# Shaping a nanobody against a Chitinophaga DUF4878 protein

The target, a DUF4878 domain-containing protein from Chitinophaga: MKYLILFCFTLLVTNCDAQTSPVNVVKEYLSAIDSFDYVKAKKLLILNDNNLKSLQNIKKASDSMTPSKRAKYLSNKKVYHFKEEKVSAETAKIIATNNQGDFTVAIVFNLKKVGNKWLINDYTSDI

The starting binder, a nanobody of 121 residues: QVQLVETGGGSVQAGDSLTLSCAASERTSDLEIMGWYRQVPGKEREPVAALNVRNGSTNYADSVEGRFTISRDNAKNTMYLRMSSLKPEDTAVYYCAADNNGIFLGFMQYWGQGTQVTVSS

Here is the predicted structure of the unmutated complex.
Amino acid sequence: MKYLILFCFTLLVTNCDAQTSPVNVVKEYLSAIDSFDYVKAKKLLILNDNNLKSLQNIKKASDSMTPSKRAKYLSNKKVYHFKEEKVSAETAKIIATNNQGDFTVAIVFNLKKVGNKWLINDYTSDI
Amino acid sequence: QVQLVETGGGSVQAGDSLTLSCAASERTSDLEIMGWYRQVPGKEREPVAALNVRNGSTNYADSVEGRFTISRDNAKNTMYLRMSSLKPEDTAVYYCAADNNGIFLGFMQYWGQGTQVTVSS
Repeated sequence: MKYLILFCFTLLVTNCDAQTSPVNVVKEYLSAIDSFDYVKAKKLLILNDNNLKSLQNIKKASDSMTPSKRAKYLSNKKVYHFKEEKVSAETAKIIATNNQGDFTVAIVFNLKKVGNKWLINDYTSDI
Repeated sequence: QVQLVETGGGSVQAGDSLTLSCAASERTSDLEIMGWYRQVPGKEREPVAALNVRNGSTNYADSVEGRFTISRDNAKNTMYLRMSSLKPEDTAVYYCAADNNGIFLGFMQYWGQGTQVTVSS
């Protein structure tokens, strides 16, 4: 019994797959975007036309940065606060806010469960 | 390739009002977010106001809330910043910015060249 309980707890701890939790998918997506990891970011999206267009626009903006601007961006880590607005068995709405300094932006993420994985279906700024 | 051009900057006295304009070279209806930023020499550029193009919602930095108003005129492809009750600490170069995806205000895709606002006591 103790070995089985430890195994299950260890499996849950070591299996920190972000895609089993909708809020973790959003956290990982924003972290990937903030670190210019668009390969990882793409894996967290439902590959529809709007998501692909948005990711291309983000990548285009980051590609236009000078090396010094990119380095400064990486050193200024954003802090997000997350609210699970609605979570069901198959869909989720997560609100991420960046509240550093005088200015905050809310980003509303809608996710769908595809198989055993949560993926971002769409997102927009709720300013 | 959206080009943004700020106008309306200048020197004013504390308590005065000033309106900045940002003309876009292409339709602003194809954008998701538009906003105003400001920079004091030697400091980082900071967001001042933002507007969601799709639903018209706005947000303001705490330091300007109640004094500044962001708006736009779709027919003219122009965004505005109405600044009232100006303070010496509002002195900065003001930039307009725009983006197609709307989630990274510190990561806006298009930027103007800036316009100086100077507020004397």

The site spans helices, strands and loops. On the target, the helices supply residues such as L30, I33, N57, I58, K60, A61 and Y73, the strands V105, I107 and Y123 through D126, and the loops M65, Y80, D102, F103 and I127. Residues are numbered sequentially along each chain, without an antibody numbering scheme. All structures here are computed, so every effect on binding is a prediction rather than a measurement.

## 1. N101T

The binder's N101 lies in CDR3, the third binding loop. Its contacts are unknown, because the starting design cannot be placed reliably on the target.

Predicted affinity increases greatly, and this variant becomes the best design so far. T101 rests against the target's I58, and its backbone hydrogen-bonds to the target's S54. Threonine's methyl group suits a hydrophobic neighbor, and its branching near the backbone may steady the loop.

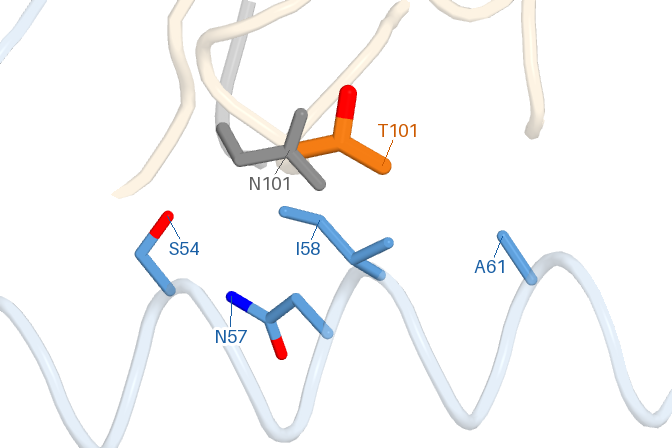
Binder substitution N101T with target residues S54, N57, I58 and A61; close-ups show the old side chain in gray, the new in orange and the target in blue. In every panel, a dashed line is a polar contact in that particular model; the text counts only contacts that most of the models share.

## 2. T28I + N100E

The binder's T28, in CDR1, has no lasting contact with the target. Its N100, in CDR3, lies against the target's N57 and forms a backbone hydrogen bond to it.

The pair is predicted to be harmless, without a gain, and is not kept. Neither new residue engages the target consistently. The binder repositions, bringing its F104 against the target's I33, F36 and I58 while CDR3 loses backbone hydrogen bonds to the target's S54 and S125. These changes may offset each other.

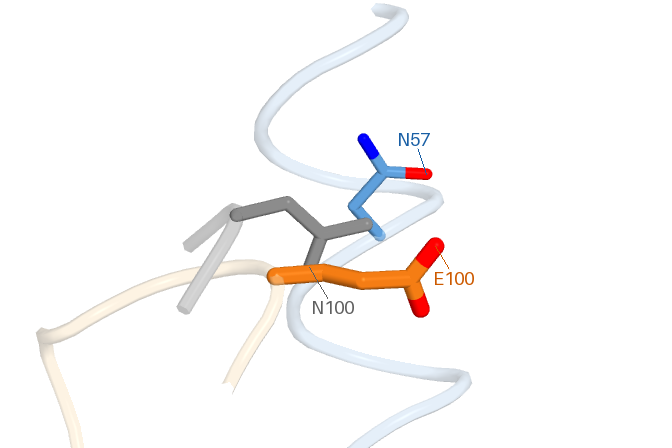
Binder substitution N100E beside the target's N57.

## 3. N100V + T101N

Valine replaces the binder asparagine that contacts the target's N57, and T101, which touches the target's S54 and I58, reverts to asparagine.

Predicted affinity decreases, so the design with T101 stands. V100 and N101 still meet the target's N57 and I58, but both backbone hydrogen bonds disappear, as does the one linking the binder's G102 to the target's S125. Given variant 1, losing threonine is a likely cause, though valine may contribute.

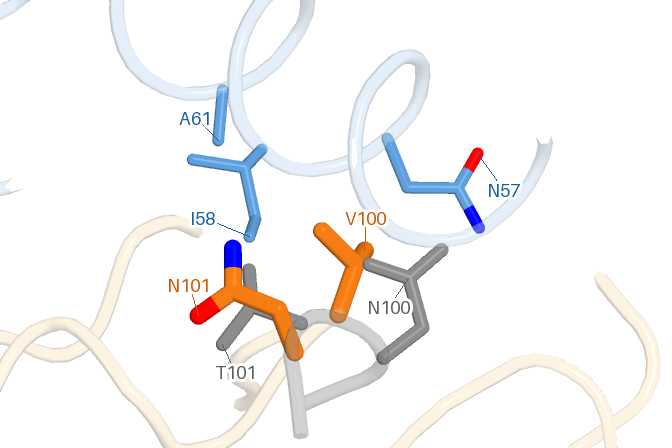
Binder substitutions N100V and T101N near the target's N57, I58 and A61.

## 4. A50I + F104V

The binder's A50, in CDR2, touches the target's F103. Its F104, in CDR3, leans on the target's V105 and hydrogen-bonds through its backbone to the target's K78.

This combination is predicted to be harmful and is dropped. I50 reaches the target's I127 as well as F103, while V104 lies against the target's I33 and I58. The binder's Y37 and N55 lose hydrogen bonds to the target's D102 and D126, respectively. Isoleucine may crowd its neighbors, or valine may fill too little space.

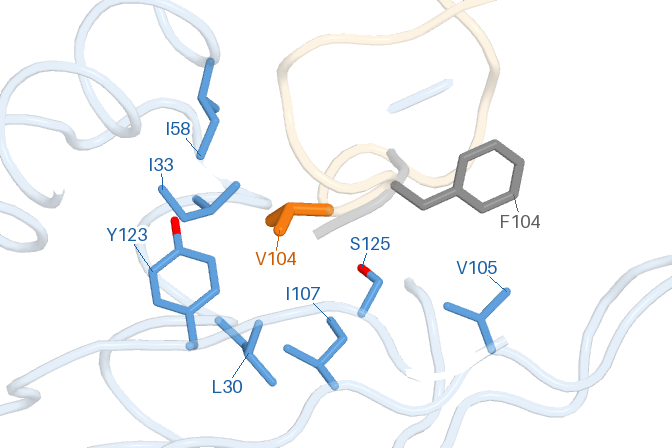
Binder substitution F104V among target residues including L30, I33, I58, V105 and I107.

## 5. S57Y + N100F

Two small polar binder residues become aromatic: S57 in CDR2, which hydrogen-bonds to the target's D126, and N100, the partner of the target's N57.

Predicted affinity decreases, and neither substitution is retained. Y57 only grazes the target's I127, F100 only grazes the target's N57, and the binder settles differently. The rings apparently give up polar contacts without finding a surface to bury themselves against.

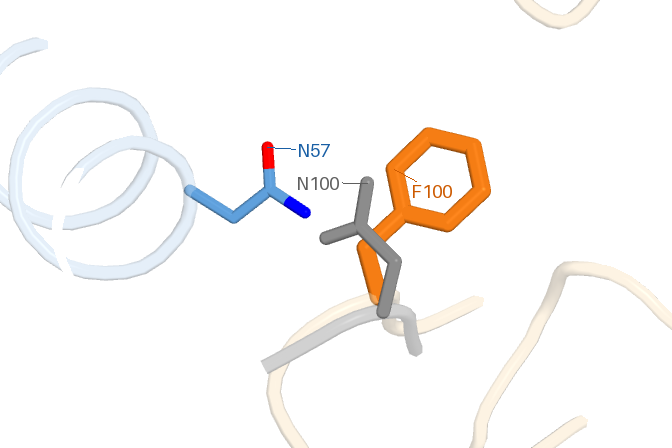
Binder substitution N100F beside the target's N57.

## 6. A50I + N100R

Isoleucine again replaces the binder's A50, next to the target's F103, while arginine replaces N100, next to the target's N57.

The variant is predicted to be harmful and is set aside. I50 touches the target's F103 and I127, and R100 stays against the target's N57 without the backbone hydrogen bond. The binding geometry changes, and the binder's Y37 again loses its hydrogen bond to the target's D102. That recurring loss suggests crowding by I50, although the substitution is never tested alone.

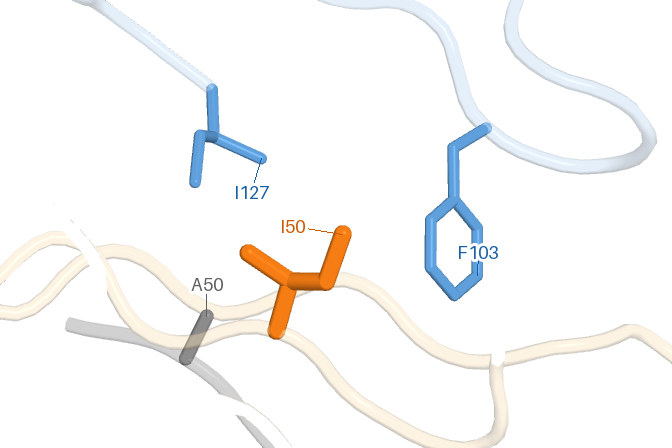
Binder substitution A50I with the target's F103 and I127.

## 7. G102A + F107Y

The binder's G102 hydrogen-bonds through its backbone to the target's S125, and its F107, also in CDR3, lies against the target's M65.

Predicted affinity is essentially unchanged, and the best design so far stays in place. A102 keeps the backbone pairing with S125 and touches the target's Y123, while Y107 preserves the M65 contact. The binder's T101 loses its hydrogen bond to the target's S54. There seems to be room for an added methyl and hydroxyl, but no net reward.

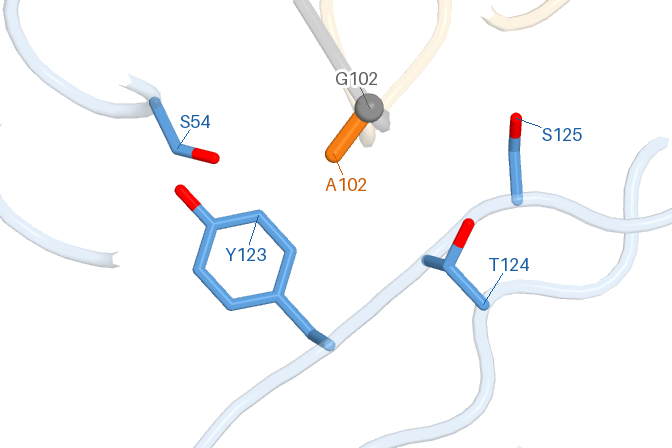
Binder substitution G102A near the target's S54, Y123, T124 and S125.

## 8. T101G

Glycine removes the side chain of the binder's T101, the residue contacting the target's S54 and I58.

The substitution is predicted to be harmful, so threonine stays. G101 merely brushes the target's N57, I58 and A61, and its neighbors N100 and G102 lose backbone hydrogen bonds to the target's N57 and S125. Together with variant 1, this suggests that threonine both covers I58 and organizes the loop better than glycine or asparagine can.

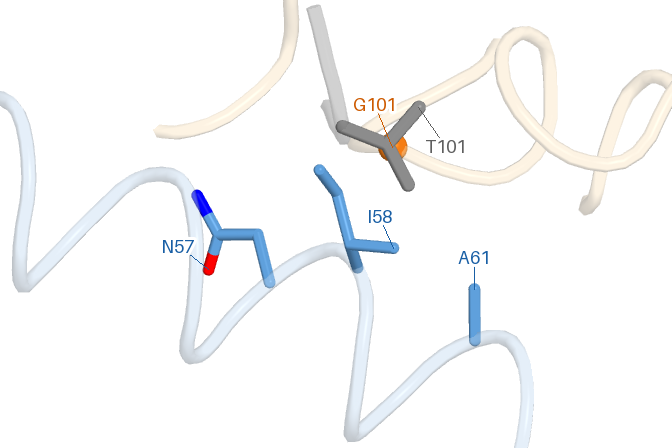
Binder substitution T101G near the target's N57, I58 and A61.

## 9. T28I + D99S

Neither the binder's T28 nor its D99, in CDR3, makes a persistent contact with the target.

Predicted affinity increases, and both substitutions enter the best design so far. The new residues also stay clear of the target, but the binder moves. Its N55 gains hydrogen bonds to the target's T124 and the backbone of S125, and its S57 gains one to the backbone of the target's I127. Meanwhile, CDR3 gives up those to the target's S54 and N57.

The effect is presumably indirect. T28I brought no gain as part of variant 2, which hints that removing the charge of D99 matters, but neither substitution is isolated.

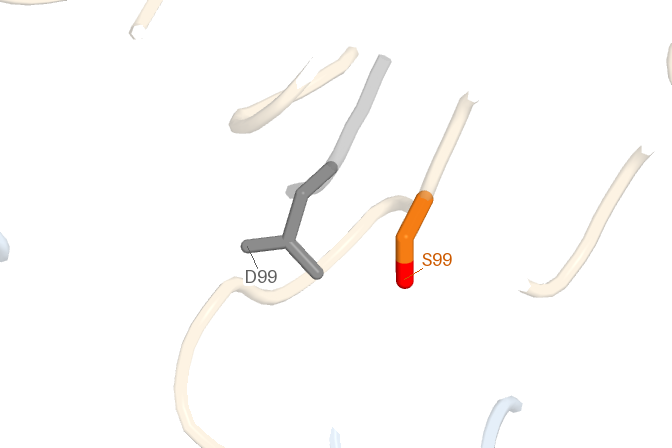
Binder substitution D99S, with no target residue close enough to be drawn.

## 10. G106A

The binder's G106, in CDR3, makes only glancing contact with the target's D102.

Alanine is predicted to be harmless, but offers no advantage and is not adopted. It touches the target's G101, and the binder's F107 reaches the target's K69. These small additions apparently count for little.

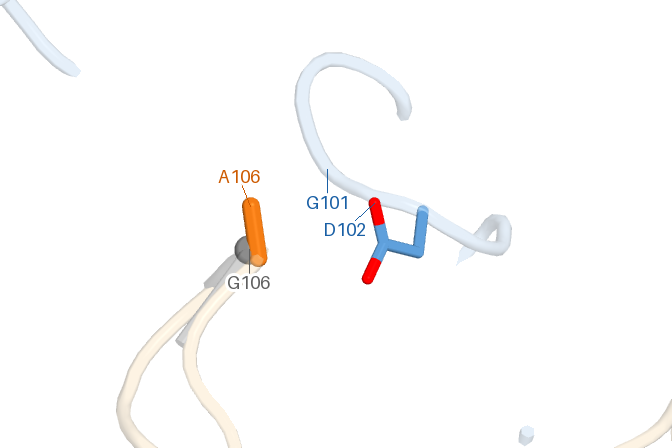
Binder substitution G106A beside the target's G101 and D102.

## 11. N59I + F107W

The binder's N59, in CDR2, sits against the target's F103 and I127, and its F107 against the target's M65.

Predicted affinity decreases sharply, and the pair is discarded. I59 keeps the same partners, and W107 adds the target's A61 to M65. The contacts do not explain the drop, and either substitution could be responsible.

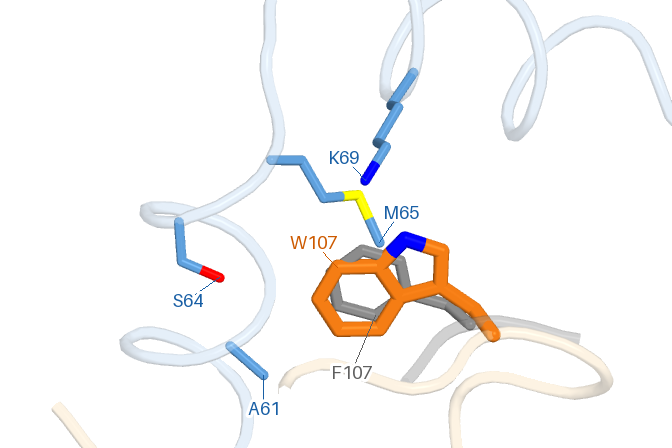
Binder substitution F107W near the target's A61, S64, M65 and K69.

## 12. L105K + F107I

The binder's L105, in CDR3, nestles against the target's Y80, N98 and V105, with a backbone hydrogen bond to the target's Y73. Its F107 covers the target's M65.

Together the substitutions are predicted to be harmless, and with no gain they are left behind. K105 still lies along Y80 and N98, forms a salt bridge with the target's D34, and hydrogen-bonds to Y73, Y80 and the backbone of the target's D102. I107 touches M65 and Y73. The new polar bonds may only repay the cost of drawing lysine's charge out of water.

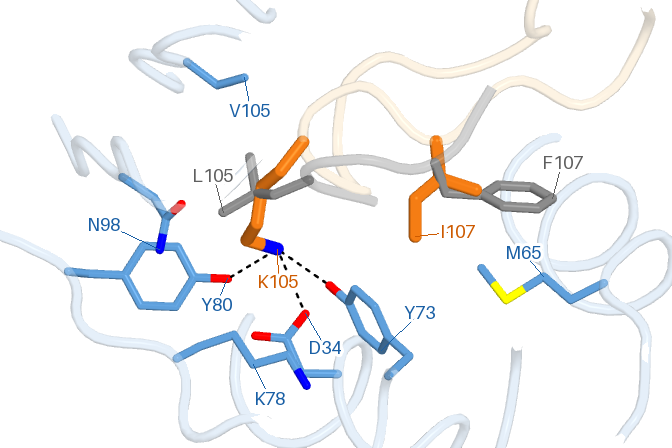
Binder substitutions L105K and F107I with target residues including D34, M65, Y73, Y80 and N98.

## 13. N59L + F104V

The binder's N59 touches the target's F103 and I127. Its F104 by now occupies a broad pocket formed by the target's I33, F36, I58, A61, S62, M65 and Y73.

This variant is predicted to be strongly harmful and is not carried forward. L59 retains only F103. V104 meets the target's I33, I58, I107 and K78 but leaves much of the pocket. The binder shifts, and its N55 loses the hydrogen bonds to the target's T124 and S125. Valine may be too short, yet the sharp drop in variant 11 also involved a hydrophobic residue at binder position 59.

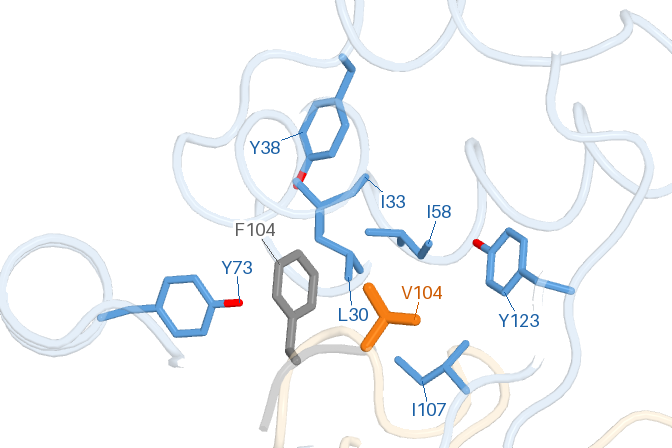
Binder substitution F104V among target residues including L30, I33, I58, Y73 and I107.

## 14. G102R + L105Y

The binder's G102 now only skims the target's S125, while its L105 contacts the target's Y73, Y80, N98 and V105.

Predicted affinity decreases, leaving variant 9 as the best design so far. R102 presses against the target's V105 and S125, and Y105 keeps leucine's packing partners but loses the hydrogen bond to Y73. Although the binder's E32 gains a hydrogen bond to S125, its N55 and S57 lose theirs to the target's T124, S125 and I127. The added bulk may push CDR2 away from this segment.

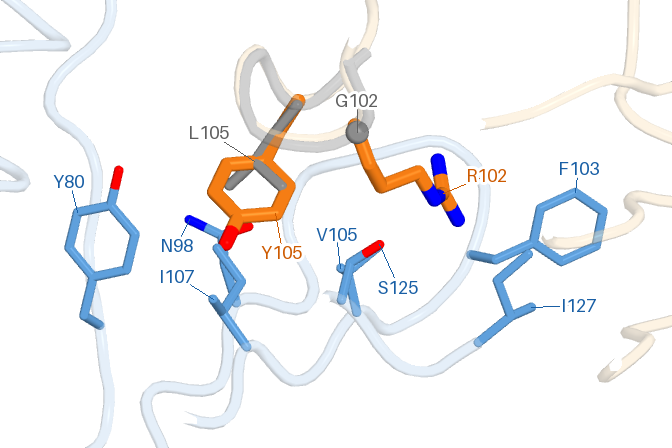
Binder substitutions G102R and L105Y with target residues including Y80, N98, V105 and S125.

## 15. N100E + F104L

The binder's N100 rests against the target's N57, and its F104 fills the pocket around the target's I58, M65 and Y73.

The pair is predicted to be helpful and becomes part of the best design so far. E100 keeps the N57 contact and forms a salt bridge with the target's K60. L104 touches the target's I58, A61, S62 and Y73, while the binder's I103 trades the target's I33 for I107.

Charge pairing and a better fit for leucine are both plausible, and their effects cannot be separated. E100 formed no such bridge in variant 2, so its value probably depends on how the loop is presented.

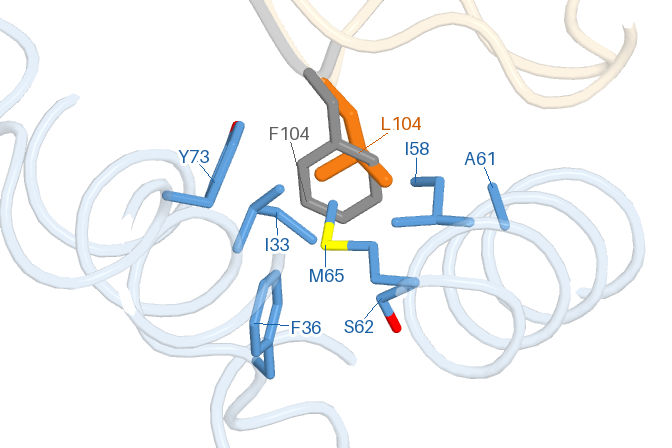
Binder substitution F104L among target residues including I58, A61, S62, M65 and Y73.

## 16. L51E

The binder's L51, in CDR2, has only marginal contact with the target's I127.

Predicted affinity holds about level, and leucine is retained. E51 is just as peripheral, which probably explains why the charge is tolerated. The binder's L105 gains contact with the target's K78, and its A50 loses contact with I127.

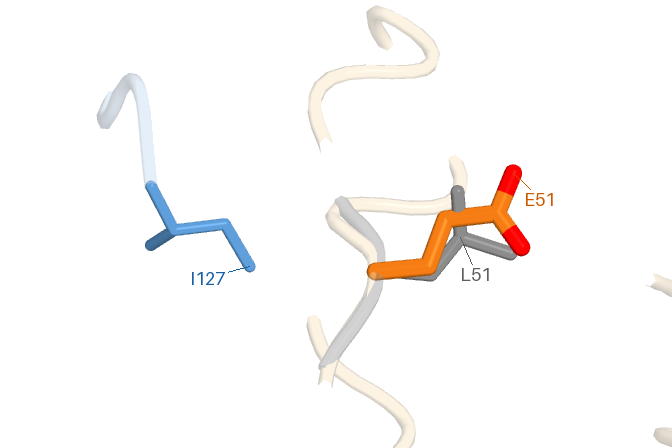
Binder substitution L51E near the target's I127.

## The resulting design

Variant 15 is the best overall, carrying T28I + D99S + N100E + N101T + F104L. Its predicted affinity is far above that of the start, and its interface is modeled with confidence.

Its sequence: QVQLVETGGGSVQAGDSLTLSCAASERISDLEIMGWYRQVPGKEREPVAALNVRNGSTNYADSVEGRFTISRDNAKNTMYLRMSSLKPEDTAVYYCAASETGILLGFMQYWGQGTQVTVSS

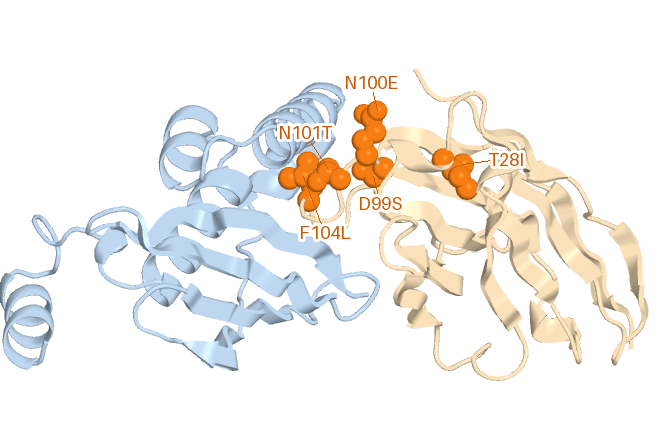
The whole final complex, with the target in pale blue, the binder in pale orange and side chains that differ from the start as orange spheres.

## What this target wants from a binder

The predictions favor a CDR3 that lays moderately sized side chains across the target's hydrophobic surface. The binder's T101, against the target's I58, has the clearest support, outperforming both asparagine and glycine. The binder's I103, never varied, sits among the target's Y29, L30, I58, I107 and Y123. Leucine or phenylalanine suits binder position 104, between the target's I58 and Y73. Leucine at 105 meets the target's Y80, N98 and V105, and phenylalanine at 107 covers the target's M65, although lysine and isoleucine together are tolerated at these two positions.

Around this core, the models favor compact or polar residues. The binder's G102, N52, N55 and S57 hydrogen-bond along the target's T124 to I127. Its A50 and N59 lie against the target's F103 and I127, and its framework Y37 hydrogen-bonds to the target's D102. Glutamate at binder position 100 can pair with the target's K60, in a design that also carries S99 and I28 away from the interface.

The predictions argue most strongly against the variants with isoleucine or leucine at binder position 59. They also disfavor those with valine at 104, isoleucine at 50, tyrosine at 57 or 105, arginine at 102, tryptophan at 107, or valine, phenylalanine or arginine at 100. All of these were tested in pairs, so each is a caution rather than an established cause.